# Antibody Fv variants against a Streptococcus Type VII secretion protein

The target is a Type VII secretion protein from Streptococcus, possibly a single domain of it: MKIITVGIKWREQIYDLKLPTQVSFKRVKELICESFSMMNQELPSHFDLQVTNKSIVFYDDDQIADFPLGNGDQLEIVGRKK

Starting Fv, numbered sequentially along each chain: VH: EVKLEESGGGLVQPGGSMKLSCAASGFNLGIGSVDWVRQSPEKGLEWVAEIFSFFGDTAIHYAESVKGRFTVSRDDSKSSVYLQMNSLRAEDTGIYYCSGLILQYWGQGTLVTVSA VL: QVVLTQSPGIMSASPGEKVTITCSASSSIKLLYWFQQKPGTSPKLWIYSTSNLASGVPARFRGSGSGTSYSLTISRMEAEDAATYYCQQNDDDPKTFGGGTKLEIK

Co-folded model of the target and the binder:
Amino acid sequence: MKIITVGIKWREQIYDLKLPTQVSFKRVKELICESFSMMNQELPSHFDLQVTNKSIVFYDDDQIADFPLGNGDQLEIVGRKK
Amino acid sequence: EVKLEESGGGLVQPGGSMKLSCAASGFNLGIGSVDWVRQSPEKGLEWVAEIFSFFGDTAIHYAESVKGRFTVSRDDSKSSVYLQMNSLRAEDTGIYYCSGLILQYWGQGTLVTVSA
Amino acid sequence: QVVLTQSPGIMSASPGEKVTITCSASSSIKLLYWFQQKPGTSPKLWIYSTSNLASGVPARFRGSGSGTSYSLTISRMEAEDAATYYCQQNDDDPKTFGGGTKLEIK
């Protein structure tokens, strides 16, 4: 299992999390939700992830390993209504 | 709230064995990492092992100084992580901490003394 | 394995002084953490990912650096800041700690 450590930005705070890379974006969202629940941080019911300084769109079936992400990269949680 | 509590430390002779427990509450052991870290006056803080878990999959890593002698395991029904320590040496003496979410949460530690 | 060398090993500072503690890595890393520990207590995460202050850490603390050179700075020393500080890399296995810097109040 290949694992990277990334910063997850929510509002004005960054939280470090470990992510496996050979998983879908849908599974990564589940990990983020569970991790933030453990830290008592409330997230939007629906959200996207954006790589800092890049325009990247993730679909639920996208594999994280197909993107150029590594240790120290930053992702931002962006809420959506739909 | 996340709470981690180590137990199982004590006095043991060189060559002996000991099993440490890390009881976790407010922490989903099926997701993320738990680390064992030890501390001694001689070596300071020393990372020992990590178990990273992701929905049934796990990755376990050990410091070279303990590889082959120590084993990490997890029991989800007891919300606990264990450190089985075999072939103990005097240099394994120290306070053993379990820590979670990339060393963000720490227990109070349990003392292990390896002495004749 | 990445070796972290902290400097100085021990130092003293008067209240109000600027304090800088350094951590040098034997190879380039991206993820450096700092921990504070007082006698009889567990280590506390103090600064994560080089520059982010952990919850409850006073704003007088700052983390900085990149590559192989990192520092923890206190803009104005307070008596409560007397502690041992450890750097730690979480970038490459095995994870390693620095030897610690004991900071004392004069």
């Amino acid at each position: 299992m290949k694992i990277i450590t990334v910063g997850i930005k929510w509002r004005e705070q960054i939280y470090d999390l470990k992510l496996p890379t050979q998983v879908s974006f849908k599974r990564v969202k589940e990990l983020i939700c569970e991790s933030f629940s453990m830290m008592n941080q409330e997230l939007p019911s629906h959200f996207d992830l954006q790589v800092t300084n890049k325009s990247i769109v993730f679909y639920d079936d996208d594999q994280i390993a197909d993107f150029p992400l590594g240790n120290g990269d930053q992702l931002e949680i962006v809420g959506r209504k739909k | 709230e996340v709470k981690l509590e180590e137990s199982g430390g004590g006095l043991v002779q060189p060559g002996g064995s000991m099993k440490l427990s890390c009881a976790a509450s407010g922490f989903n052991l099926g997701i993320g990492s738990v680390d064992w870290v030890r501390q001694s006056p001689e070596k300071g803080l020393e990372w020992v092992a990590e178990i990273f878990s992701f929905f049934g999959d796990t990755a376990i890593h050990y410091a070279e100084s303990v590889k082959g002698r120590f084993t990490v395991s997890r029991d989800d029904s007891k919300s606990s992580v264990y450190l089985q320590m075999n072939s103990l040496r005097a240099e394994d003496t120290g306070i053993y901490y379990c820590s979670g979410l990339i060393l963000q949460y720490w227990g109070q530690g349990t003392l292990v003394t390896v002495s004749a | 394995q990445v070796v972290l060398t902290q400097s100085p090993g021990i130092m003293s500072a008067s209240p109000g002084e600027k304090v800088t503690i350094t951590c040098s890595a034997s190879s380039s890393i991206k993820l450096l953490y700092w921990f504070q520990q007082k006698p009889g207590t567990s280590p506390k995460l103090w600064i994560y990912s080089t520059s982010n202050l952990a919850s409850g850490v006073p704003a007088r603390f700052r983390g900085s650096g990149s590559g192989t050179s990192y520092s923890l700075t206190i803009s104005r020393m307070e008596a409560e800041d007397a502690a041992t500080y450890y750097c730690q890399q979480n970038d490459d296995d095995p994870k390693t700690f620095g030897g610690g810097t004991k900071l004392e109040i004069k």

All structures are computed, and each binding change reflects a model's assessment of the variant's interface, not a measurement.

## Round 1: heavy-chain Ile31Val and Ile102Val

This pair gives a predicted gain and becomes the working design. In CDR-H1, Val31 keeps isoleucine's packing against the target's helical Leu31 and Glu34. In CDR-H3, Val102 retains target Leu17 but releases Asp16 and Lys18, while heavy-chain Phe55 gains target Leu31. The smaller side chains may ease the fit, although their contributions cannot be separated.

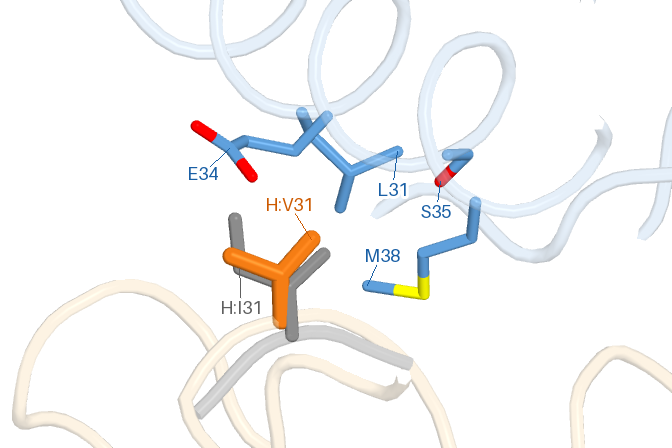
Heavy-chain Ile31Val beside target Leu31, Glu34, Ser35 and Met38, with the old side chain gray, the new one orange and the target blue. Here and below, any dashes link polar atoms that lie close in one sampled model; the description keeps to bonds found in a majority of the models.

## Round 2: heavy-chain Glu50Tyr, Phe52Gln and Val102Trp

The calculation strongly disfavors these replacements and finds no reliable binding arrangement. In the working design, CDR-H2 Glu50 forms a salt bridge with target Lys18, and Phe52 covers target Met1, Ile3, Lys18 and Pro20. Tyrosine cannot supply that charge, and tryptophan at 102 may crowd the strand around target Leu17.

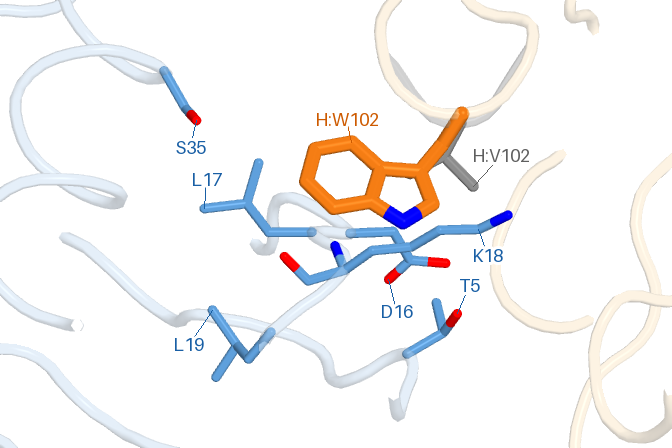
Heavy-chain Val102Trp, overlaid on the earlier pose, near target Asp16, Leu17 and Lys18.

## Round 3: heavy-chain Phe54Met and Tyr105Arg, light-chain Leu31Phe

A large predicted loss follows, and the complex cannot be modelled with confidence. Heavy-chain Phe54 normally rests on target Pro20, Val23, Arg27 and Leu31, a surface that flexible methionine may fill less well. Arg105 could put a charge near target Met38 and Met39, and light-chain Phe31 adds bulk where leucine meets target Thr5 and Asn71.

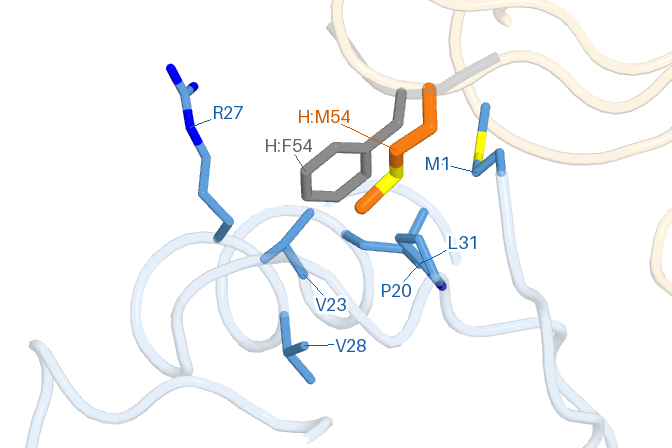
Heavy-chain Phe54Met with target Pro20, Val23, Arg27 and Leu31.

## Round 4: heavy-chain Phe54Trp and Asp57Leu

The variant is expected to reduce affinity sharply. Trp54 touches the same target residues as phenylalanine, Leu57 packs against target Met1 where aspartate only grazed it, and light-chain Leu31 gains target Gly72. These contacts do not explain the result.

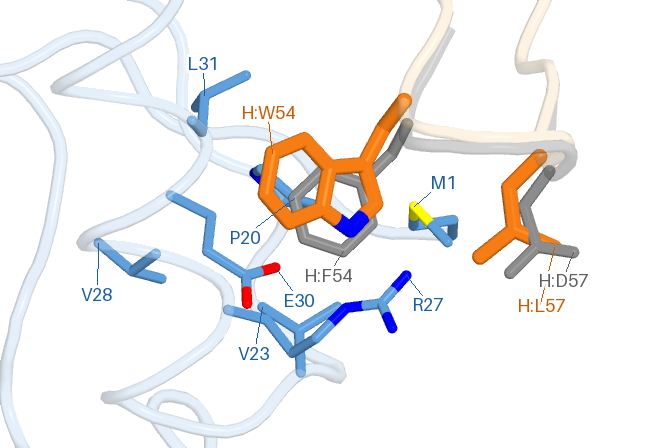
Heavy-chain Phe54Trp and Asp57Leu near target Met1, Pro20, Val23, Arg27 and Leu31.

## Round 5: heavy-chain Asn28Leu, light-chain Ser49Thr and Asp91Glu

The predicted loss is large. In CDR-H1, Leu28 packs against target Glu34 and Met38 but cannot make asparagine's hydrogen bond to Glu34. In CDR-L2, Thr49 gives up serine's hydrogen bond to target Asp16, whereas light-chain Glu91 keeps the backbone bond to target Asn71. Depriving the target's carboxylates of these partners is a plausible cost.

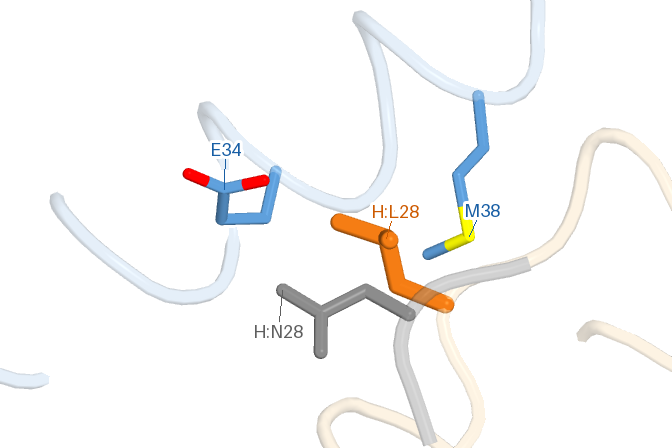
Heavy-chain Asn28Leu beside target Glu34 and Met38.

## Round 6: heavy-chain Asn28Ile and Phe52Ser, light-chain Asn52Ser

This combination is heavily disfavored by the calculation, with no dependable pose. Isoleucine at 28 also lacks a donor for target Glu34, and serine at heavy-chain 52 probably leaves space over target Ile3 and Lys18. Light-chain Asn52 had only brushed target Ile14.

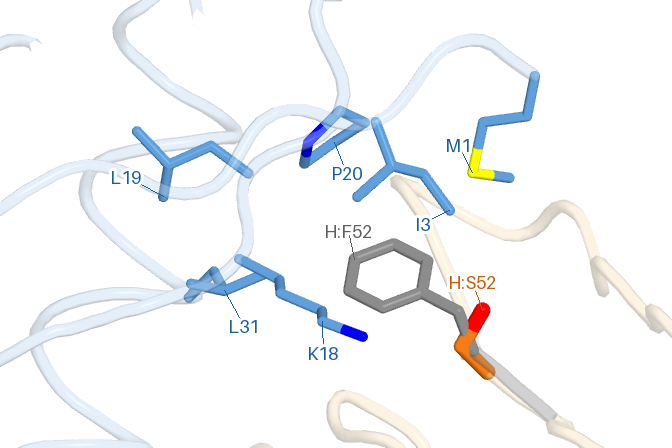
Heavy-chain Phe52Ser, overlaid on the earlier pose, near target Met1, Ile3, Lys18 and Pro20.

## Round 7: heavy-chain Ser33Gln and Phe55Tyr

These replacements bring a predicted loss. Gln33 in CDR-H1 packs against target Lys18, which serine scarcely reached, and the salt bridge from heavy-chain Glu50 disappears, suggesting competition for the lysine. Tyr55 keeps target Glu30 but trades Leu31 and Glu34 for Arg27, so its more polar ring may sit less well on the helix.

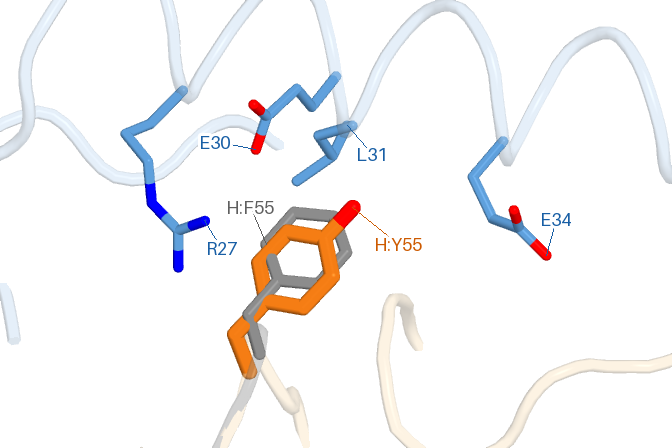
Heavy-chain Phe55Tyr with target Arg27, Glu30, Leu31 and Glu34.

## Round 8: heavy-chain Val31Lys, Phe55Arg and Asp57Ile

Affinity is expected to fall substantially. Arg55 forms a salt bridge with target Glu34 and a backbone hydrogen bond to Arg27, and Ile57 packs on target Met1 and Val23. However, Lys31 abandons valine's packing on the helix, and heavy-chain Asn28 loses target Glu34 and Met38. The new charge pair apparently does not make up for the disturbed CDR-H1 contacts.

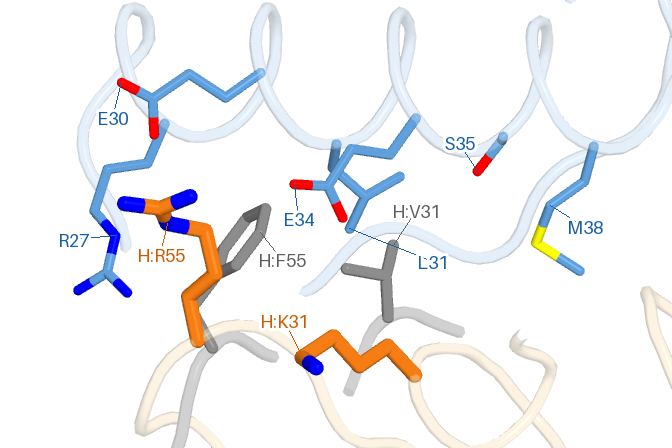
Heavy-chain Phe55Arg and Val31Lys near target Arg27, Leu31, Glu34 and Met38.

## Round 9: heavy-chain Phe27Ile and Phe52Pro

The pair produces a large predicted loss and leaves the binding geometry uncertain. Ile27 removes the CDR-H1 ring that lies against target Met38. Pro52 removes the ring over target Ile3 and Lys18 and may also distort the CDR-H2 backbone.

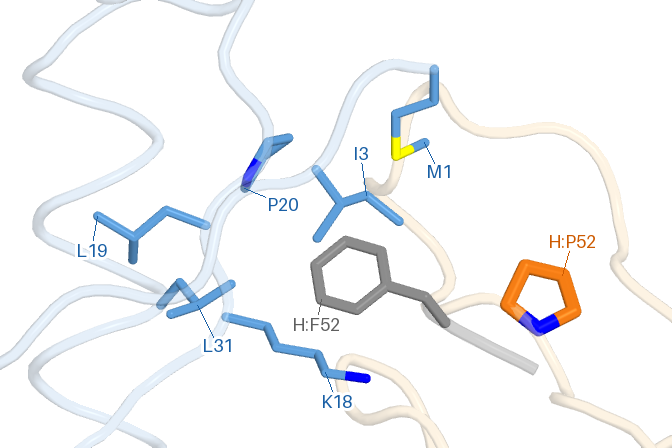
Heavy-chain Phe52Pro, overlaid on the earlier pose, near target Ile3, Lys18 and Pro20.

## Round 10: heavy-chain Gly26Ser, Phe52Tyr and Phe54Ile

The calculation strongly disfavors this set and yields no trustworthy complex. Gly26 lies at the fringe of target Met38, where serine may restrict the loop. Tyr52 adds a hydroxyl near the target's Ile3 and Pro20, and branched Ile54 may not cover target Val23 and Leu31 as the ring does.

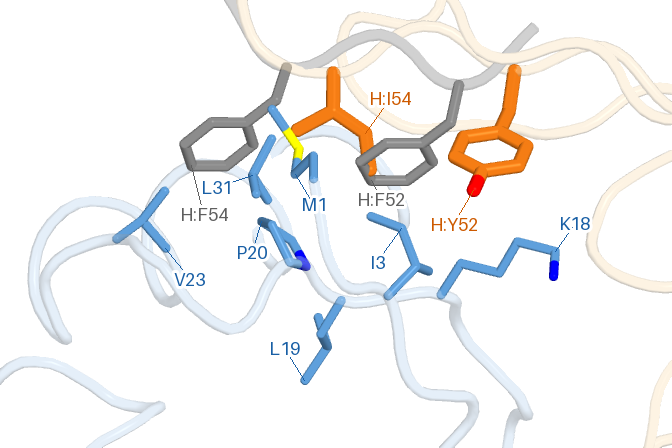
Heavy-chain Phe54Ile and Phe52Tyr near target Ile3, Lys18, Pro20, Val23 and Leu31.

## Round 11: heavy-chain Gln104Leu, light-chain Asn90Leu and Asp92Ser

These replacements are expected to enhance affinity and are carried into the working design. In CDR-H3, Leu104 packs against target Met39, which glutamine hardly touched, a sensible match of nonpolar side chains. Heavy-chain Val102 regains target Lys18, while Leu101 loses Met38. In CDR-L3, Leu90 only skims target Asn71, and position 92 has no steady contact before or after. Leu104 offers the clearest explanation but is not tested alone.

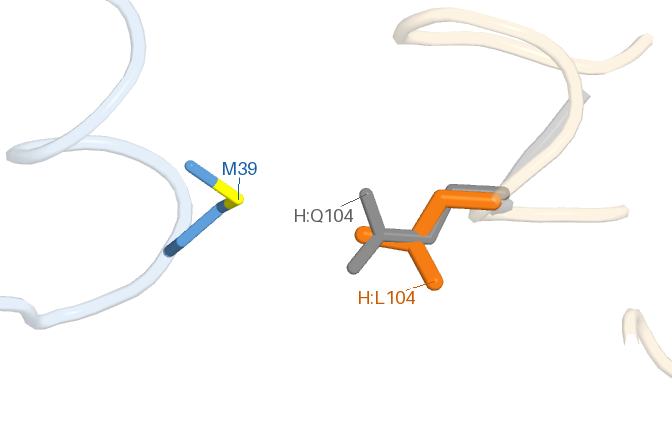
Heavy-chain Gln104Leu beside target Met39.

## Round 12: heavy-chain Phe52Met and Tyr105Glu, light-chain Asn52Ile

A large loss is predicted. Met52 keeps much of phenylalanine's packing, exchanging target Met1 for Leu19, and light-chain Ile52 still meets target Ile14. Glu105 loses tyrosine's marginal contact with target Met38 and Met39. Heavy-chain Val2, Val31 and Phe54 also release target Met38, Leu31 and Arg27, respectively, suggesting a looser hold on the helical surface.

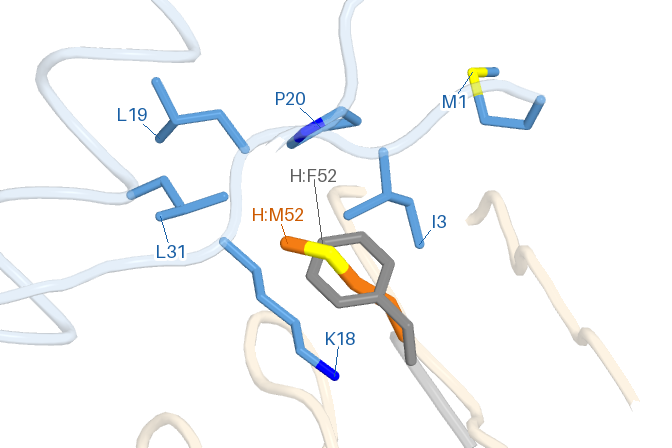
Heavy-chain Phe52Met with target Met1, Ile3, Lys18, Leu19 and Pro20.

## Round 13: heavy-chain Phe52Glu and Thr58Trp, light-chain Tyr48Gln

The calculation favors this variant, which becomes the working design. Glu52 retains target Ile3 and joins Glu50 in pairing with target Lys18. Heavy-chain Phe54 moves off target Val23 and Arg27 onto Met1, Ile3 and Lys18, covering surface that Phe52 occupied. Light-chain framework Gln48 hydrogen-bonds to the backbone of target Asp16, where tyrosine bonded to that of Ile14. Trp58, like threonine, barely reaches target Met1. Charge pairing combined with repacking may account for the predicted gain, though no replacement is isolated.

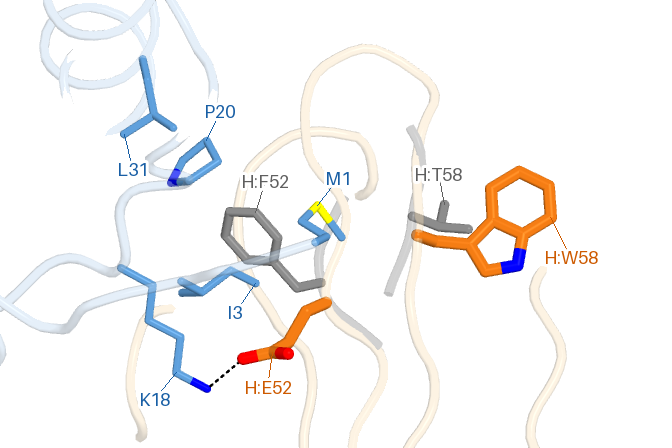
Heavy-chain Phe52Glu and Thr58Trp near target Met1, Ile3, Lys18 and Pro20.

## Round 14: heavy-chain Glu52Trp and Tyr105Met, light-chain Leu31Ser

The result is a steep predicted loss. Trp52 packs broadly and hydrogen-bonds to the backbone of target Lys18, but forfeits the salt bridge, and heavy-chain Phe54 returns to target Val23 and Arg27. Met105 loses target Met39, and light-chain Ser31 loses target Thr5 and Asn71. The larger ring apparently cannot offset these missing interactions.

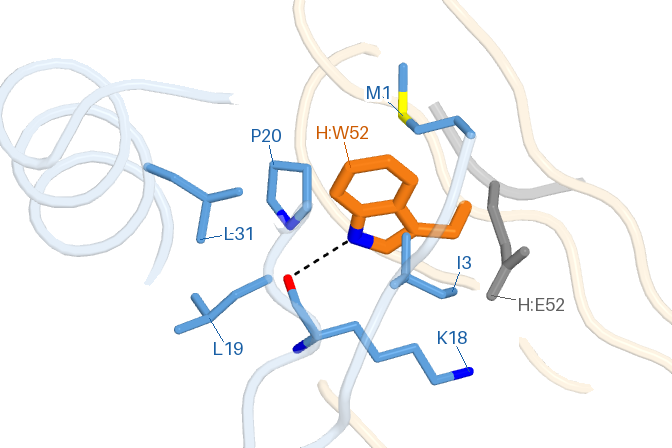
Heavy-chain Glu52Trp with target Met1, Ile3, Lys18 and Pro20.

## Round 15: heavy-chain Asn28Pro and Val102Gly, light-chain Ser49Thr

These replacements are expected to reduce affinity greatly. The pose shifts: Pro28 keeps target Met38 but loses the hydrogen bond to Glu34, Gly102 leaves target Leu17, and Thr49 again drops the bond to target Asp16, touching Gly72 instead. Heavy-chain Val2 and Phe27 also leave target Met38. Losing separate anchors together probably lets the Fv slip.

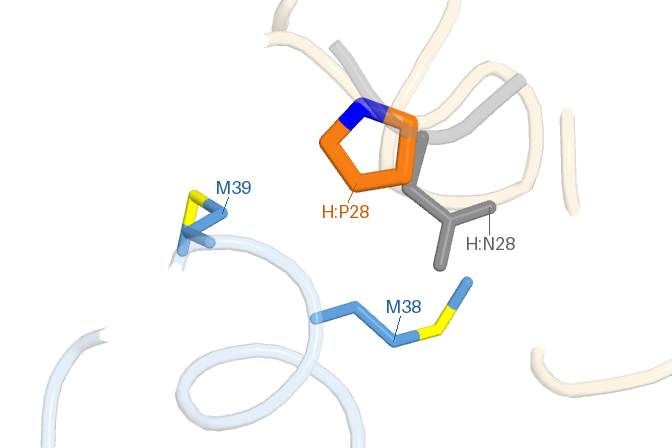
Heavy-chain Asn28Pro near target Met38 and Met39, with the old binder overlaid on the new pose.

## Final design and target preferences

The round 13 design is the best overall, with a confidently modelled interface and a large predicted gain over the start. It carries heavy-chain Ile31Val, Phe52Glu, Thr58Trp, Ile102Val and Gln104Leu, and light-chain Tyr48Gln, Asn90Leu and Asp92Ser.

Final sequence: VH: EVKLEESGGGLVQPGGSMKLSCAASGFNLGVGSVDWVRQSPEKGLEWVAEIESFFGDWAIHYAESVKGRFTVSRDDSKSSVYLQMNSLRAEDTGIYYCSGLVLLYWGQGTLVTVSA VL: QVVLTQSPGIMSASPGEKVTITCSASSSIKLLYWFQQKPGTSPKLWIQSTSNLASGVPARFRGSGSGTSYSLTISRMEAEDAATYYCQQLDSDPKTFGGGTKLEIK

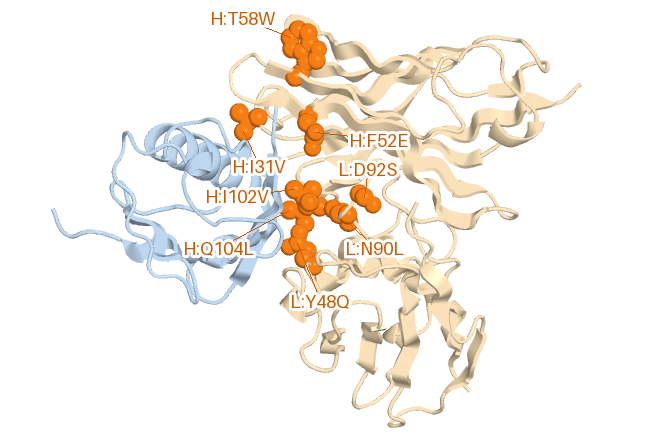
The final complex, with the target pale blue, the binder pale orange and side chains that differ from the start as orange spheres.

Because every round combines replacements, individual preferences remain inferences. On the target's strands, the predictions favor acidic heavy-chain residues 50 and 52 around Lys18, a compact heavy-chain Val102 against Leu17, and hydrogen bonds to Asp16 from light-chain Tyr33, Gln48 and Ser49. Light-chain Leu31 covers target Thr5 and Asn71.

Elsewhere they favor mostly nonpolar packing from the heavy chain: Phe54 and Phe55 around target Pro20 and Leu31, Val31 against the helix, Val2 and Phe27 on Met38, and Leu101, Leu104 and Tyr105 on Met39. Heavy-chain Asn28 supplies the hydrogen bond to target Glu34.

The predictions argue against removing the hydrogen-bond donors for target Glu34 and Asp16, disturbing the Lys18 salt bridges, replacing heavy-chain Phe54 or Phe55, or introducing charges at heavy-chain 31 and 105. Added bulk or new contacts do not reliably bring a predicted gain.